The starting design is a helical minibinder of 64 residues that rests its second and third helices against pyruvate synthase subunit PorC. All the structures and changes in binding described here are the predictions of a computational model, not experimental observations.

Target sequence: MIEIRFHGRGGQGAVTAAEILAKAAFEDGKYSQAFPFFGVERRGAPVMAFTRIDTKPIEIRYQVYNPNHVIVLDDGLLDVIDVFSGLKDDGEVIINTKNEDVTKKDGVYAIDATGIALDNLGLPIVNTVMLGSFAKKSGEVTLDSIIKVIKETFSGKVGEKNAKAAKIAYDTI

Starting binder sequence: MTEKERELYEESKAFADELYELAKKKGETTANVKQVMDFAKNANEEQLKRNLKIMEDYKEELEQ

At the center of the interface, binder Phe39 lies against a hydrophobic target loop formed by Leu123, Pro124 and Ile125, and binder Asn51 and Ile54 also meet Leu123. On one side, binder Thr29, Ala31, Asn32 and Glu61 engage the target stretch from Thr153 to Val158, while binder Gln35 hydrogen-bonds to target Asn162. On the other, binder Asp38, Lys41 and Asn42 face target Gly10, Gly11 and Arg43.

Step 1 makes the edit N42P in the second helix, where Asn42 hydrogen-bonds to the backbone of target Gly10. The variant ranks far worse than the starting design. It cannot be placed reliably on the target, so there are no new contacts to interpret. Proline cannot donate a hydrogen bond and may also distort the helix at this position.

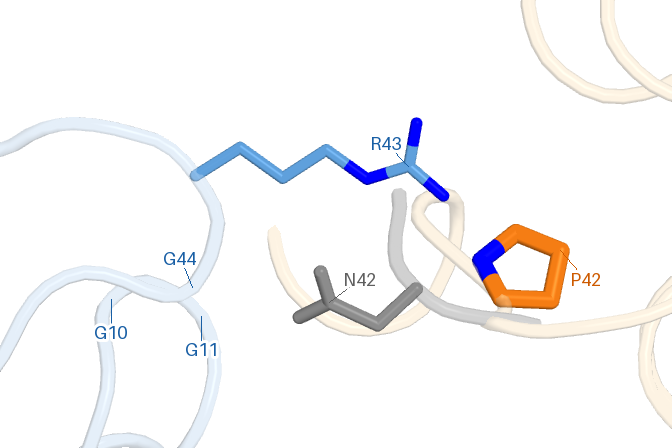
N42P, laid onto the earlier design's pose near target Gly10, Gly11, Arg43 and Gly44, with the old side chain in gray, the new one in orange and target residues in blue. Throughout, dashed lines are the polar contacts of just the one model drawn; the text goes by what most predictions agree on, which may be fewer bonds.

Step 2 tries N32T in the second helix. Asn32 touches target Phe154 and Val158 and forms hydrogen bonds with Ser155, including its backbone. The variant is expected to be a weaker binder than the start. Its position on the target is uncertain, but a plausible reason is that threonine, shorter and branched close to the backbone, cannot reproduce the bonding geometry of the amide.

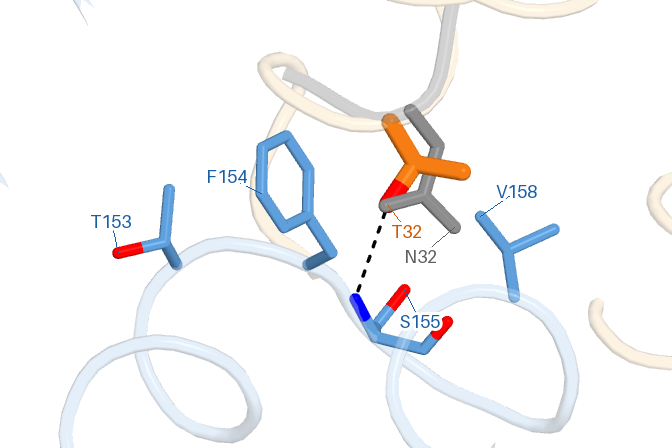
N32T with target Thr153, Phe154, Ser155 and Val158.

Step 3 moves to the third helix with R50Q. Arg50 only grazes target Leu118, Gly122 and Leu123. The edit is favored by the calculation and becomes part of the best design so far. Gln50 settles against Leu123, suggesting that a neutral side chain of medium length fits this hydrophobic edge better than a long, positive one.

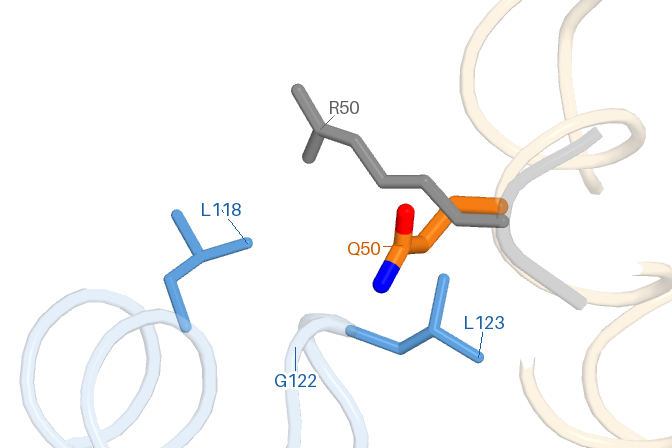
R50Q beside target Leu118, Gly122 and Leu123.

Step 4, N32S, again replaces the asparagine that bonds to target Ser155 and touches Phe154 and Val158. The variant is predicted to bind much more weakly than the best design so far. Ser32 keeps the bond to the Ser155 backbone and the Val158 contact, but loses Phe154 and the other bond to Ser155. Gains elsewhere, from binder Tyr58 to target Ser155 and binder Glu61 to target Gly156, do not compensate. Like threonine, serine probably lacks the reach of asparagine.

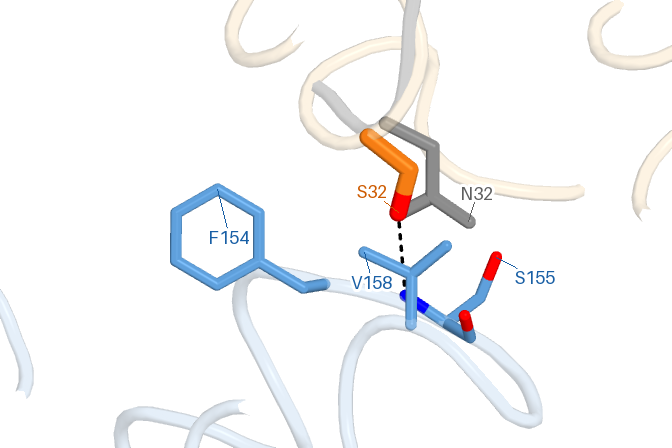
N32S with target Phe154, Ser155 and Val158.

Step 5, Q50G, removes the side chain that now leans on target Leu123. The result is inferior by the score, and glutamine stays. Gly50 hardly reaches Leu123, although binder Asn42 picks up a contact with target Arg43. The lost packing and glycine's low preference for helices are both likely costs.

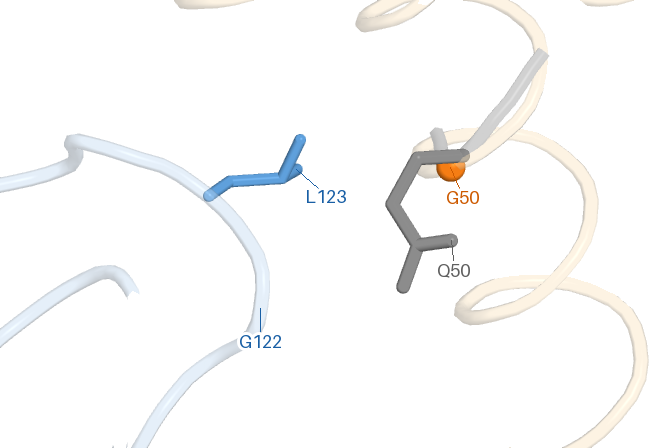
Q50G next to target Gly122 and Leu123.

Step 6 introduces K41P in the second helix. Lys41 lies against target Arg43 and hydrogen-bonds to it through its own backbone. The variant is expected to be a much stronger binder, and the edit is carried forward with R50Q. Pro41 still touches Arg43, but the backbone bond disappears, as does the bond from binder Asn42 to target Gly10. The contacts alone therefore do not explain the gain. Removing a positive charge beside an arginine may help, and the rigid ring may suit the local backbone shape.

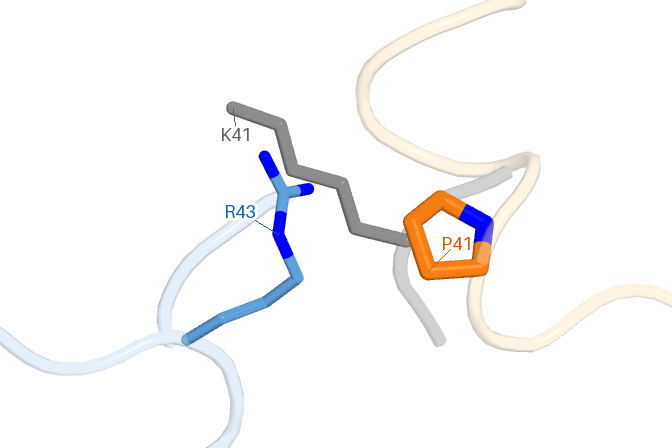
K41P beside target Arg43.

Step 7, I54F, enlarges a third-helix residue that rests on target Leu123. It is strongly disfavored by the calculation. Phe54 reaches both Leu123 and Val158, binder Glu28 and Thr29 gain contacts with target Ser155, and binder Asn42 recovers its bond to target Gly10. However, binder Gln47 and Gln50 both lose Leu123. The ring may wedge the helix away from that leucine, a reminder that new contacts need not mean a better fit.

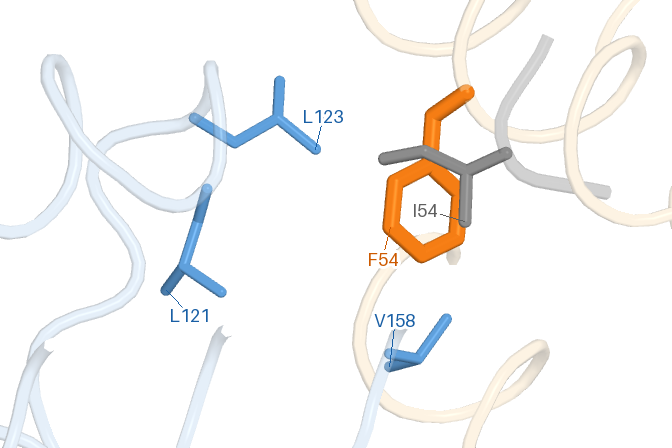
I54F among target Leu121, Leu123 and Val158.

Step 8, Q50E, swaps the amide lying on target Leu123 for an acid of similar size. The variant ranks about level with the best design so far, which keeps Gln50. Glu50 touches target Gly122 and Leu123. The methylene groups common to both side chains probably do the packing, leaving the tip free to be neutral or negative.

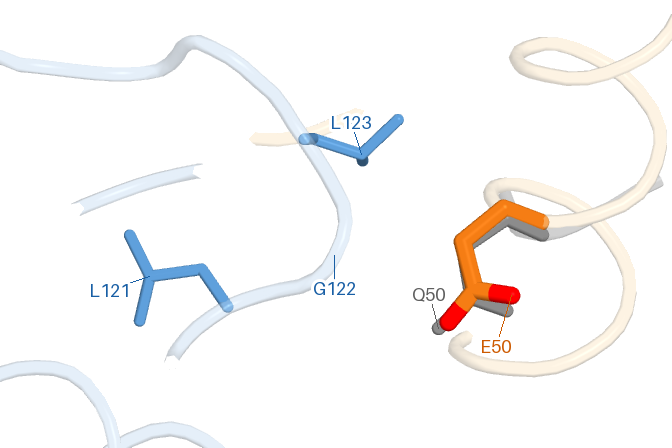
Q50E with target Leu121, Gly122 and Leu123.

Step 9 reverses a charge in the third helix with E61K. Glu61 accepts a hydrogen bond from the backbone of target Lys157. The variant ranks far worse. Lys61 touches target Ser155 instead, and binder Ile54 loses target Leu123. Lysine cannot accept that hydrogen bond, and repulsion from Lys157 probably adds to the penalty.

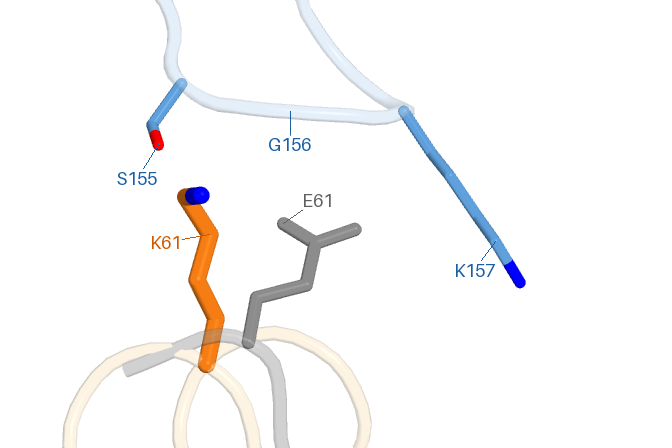
E61K near target Ser155, Gly156 and Lys157.

Step 10 makes the edit D38R in the second helix. Asp38 sits against target Gly11, and its backbone hydrogen-bonds to target Arg43. Binding is predicted to be much weaker. Arg38 keeps the Gly11 contact but not the bond. A bulky, positive side chain is likely to be unwelcome so near the target's arginine.

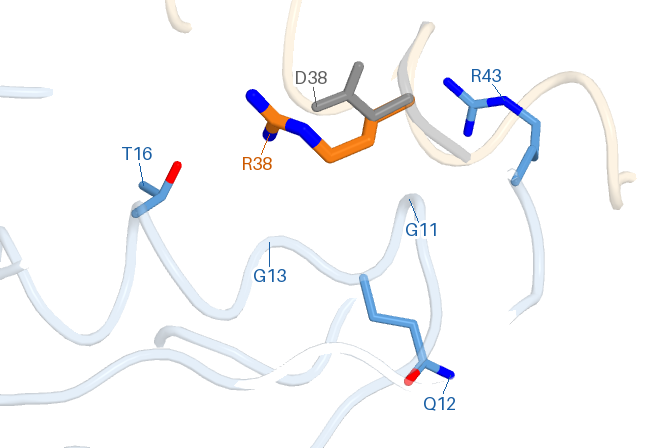
D38R with target Gly11, Gln12, Gly13, Thr16 and Arg43.

Step 11, D57L, changes a third-helix aspartate that only brushes target Lys157. The edit is disfavored by the calculation. Leu57 makes fuller contact with Lys157, so packing does not account for the result. The aspartate may supply an attraction to the lysine that works without close contact.

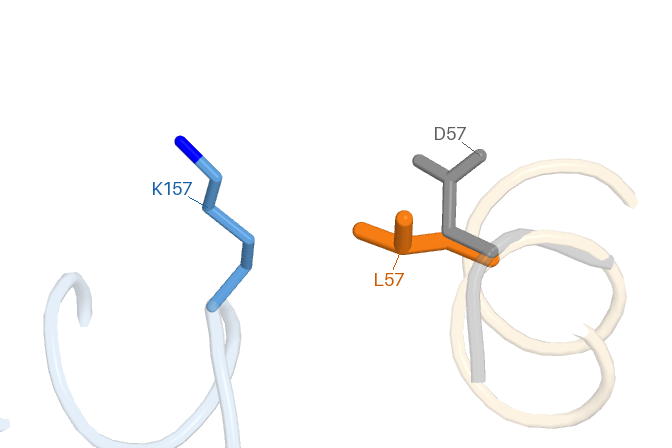
D57L beside target Lys157.

Step 12 brings N51V to the third helix. In the best design so far, Asn51 makes only a glancing contact with target Leu123. The variant is predicted to bind more tightly, and the edit joins R50Q and K41P. Val51 now presses against Leu123, and binder Val36 comes into contact with it too. Replacing a polar amide with a small hydrophobic group probably completes a nonpolar pocket around the leucine.

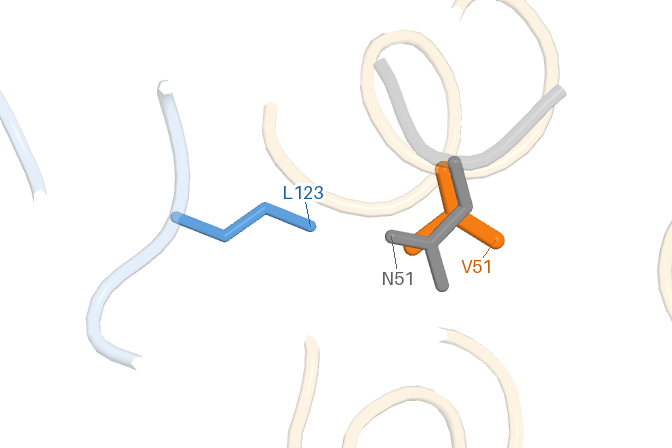
N51V next to target Leu123.

Step 13, T29S, removes a methyl group in the loop before the second helix, where Thr29 hydrogen-bonds to the backbone of target Thr153. The two designs are about equal by the score, and threonine is retained. Ser29 has little contact with Thr153, binder Asn32 gains a bond to target Ser155, and binder Glu61 loses contact with target Gly156. These shifts may cancel, or the original bond may contribute little.

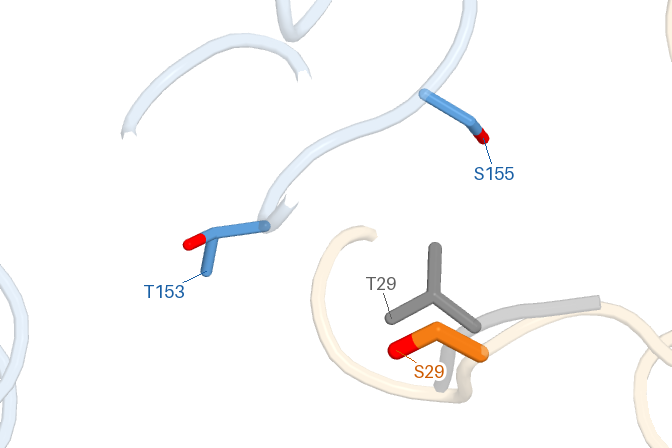
T29S with target Thr153 and Ser155.

Step 14, V51D, puts an acid in place of the valine that meets target Leu123. The variant is expected to be a far weaker binder. No trustworthy bound arrangement emerges, so the reason must be inferred from chemistry. Burying a charge against leucine would be costly, which agrees with the preference for valine over asparagine here.

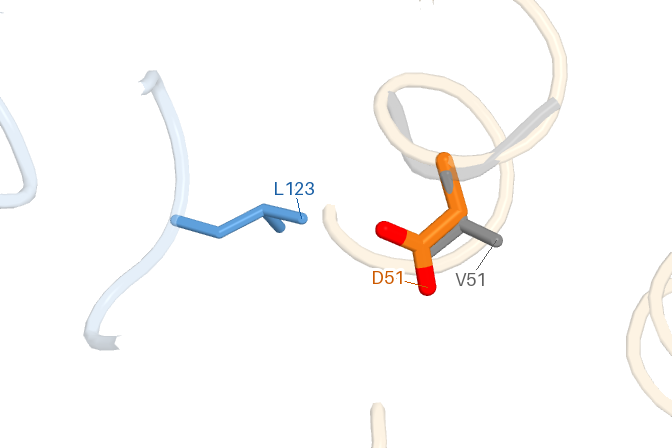
V51D, laid onto the earlier design's pose beside target Leu123.

Step 15, D38I, replaces the aspartate resting on target Gly11 with a branched hydrophobic residue. It ranks worse than the best design so far. Ile38 still touches Gly11, but binder Val36 loses target Leu123. Taken with D38R, this suggests that charge matters near target Arg43: the negative residue fares best, the neutral one pays a penalty, and the positive one pays more.

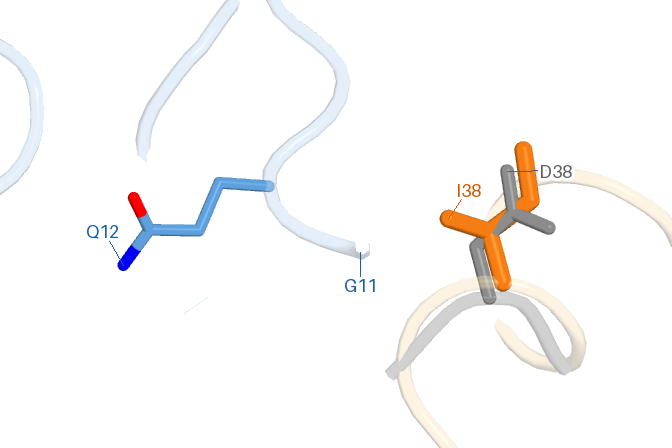
D38I near target Gly11 and Gln12.

Step 16, P41F, exchanges the proline against target Arg43 for an aromatic residue. The variant is inferior by the score, so proline stays. Phe41 also touches Arg43, binder Thr29 and Asn32 gain contacts with target Ser155, and binder Asn42 bonds to target Gly10. Meanwhile, binder Val36 and Gln47 lose target Leu123, and binder Gln50 loses target Gly122. Since phenylalanine is also uncharged, proline seems to offer more than the removal of lysine's charge, perhaps by helping to seat the binder over the central loop.

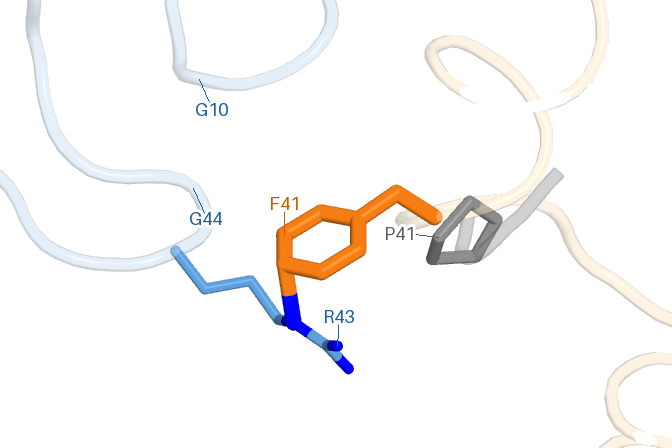
P41F with target Gly10, Arg43 and Gly44.

The best design overall comes from step 12 and carries K41P, R50Q and N51V. It ranks far better than the start, and its interface is predicted with confidence.

Final binder sequence: MTEKERELYEESKAFADELYELAKKKGETTANVKQVMDFAPNANEEQLKQVLKIMEDYKEELEQ

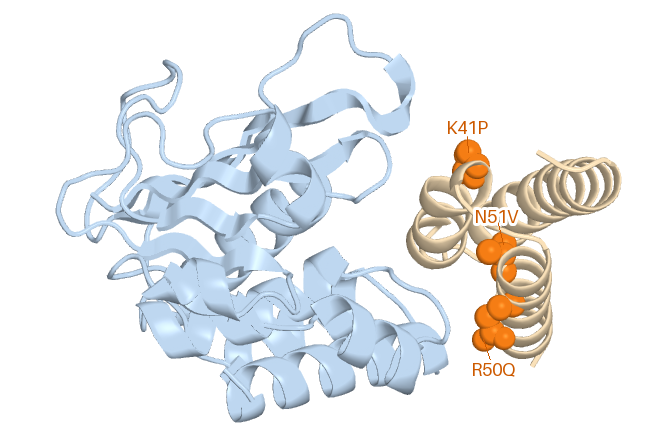
The final complex, with the target in pale blue, the binder in pale orange and the side chains changed by K41P, R50Q and N51V as orange spheres.

For this target, the predictions favor a snug, largely hydrophobic enclosure of Leu123, built from binder Val36, Phe39, Val51 and Ile54 and edged by Gln47 and Gln50. Position 51 does best with a small nonpolar side chain, position 54 with isoleucine over the bulkier phenylalanine, and position 50 with glutamine or glutamate. Variants that gain peripheral contacts while loosening this center rank worse.

Along the target's Thr153 to Val158 stretch, the predictions favor binder Asn32 for bonding to Ser155, and acids at binder positions 57 and 61 near Lys157. Position 29 accepts threonine or serine. Binder Ala31 and Gln35 cover target Phe154, though neither is varied here. Near target Gly11 and Arg43, the preferred binder residues are Asp38 and Pro41.

The choices to avoid are positive charges facing target Arg43 or Lys157 and, on the binder, an acid at position 51, glycine at 50, short hydroxyl side chains at 32, and hydrophobic replacements for the aspartates at 38 and 57. Proline must be judged site by site, since the calculation strongly favors it at position 41 and strongly disfavors it at 42.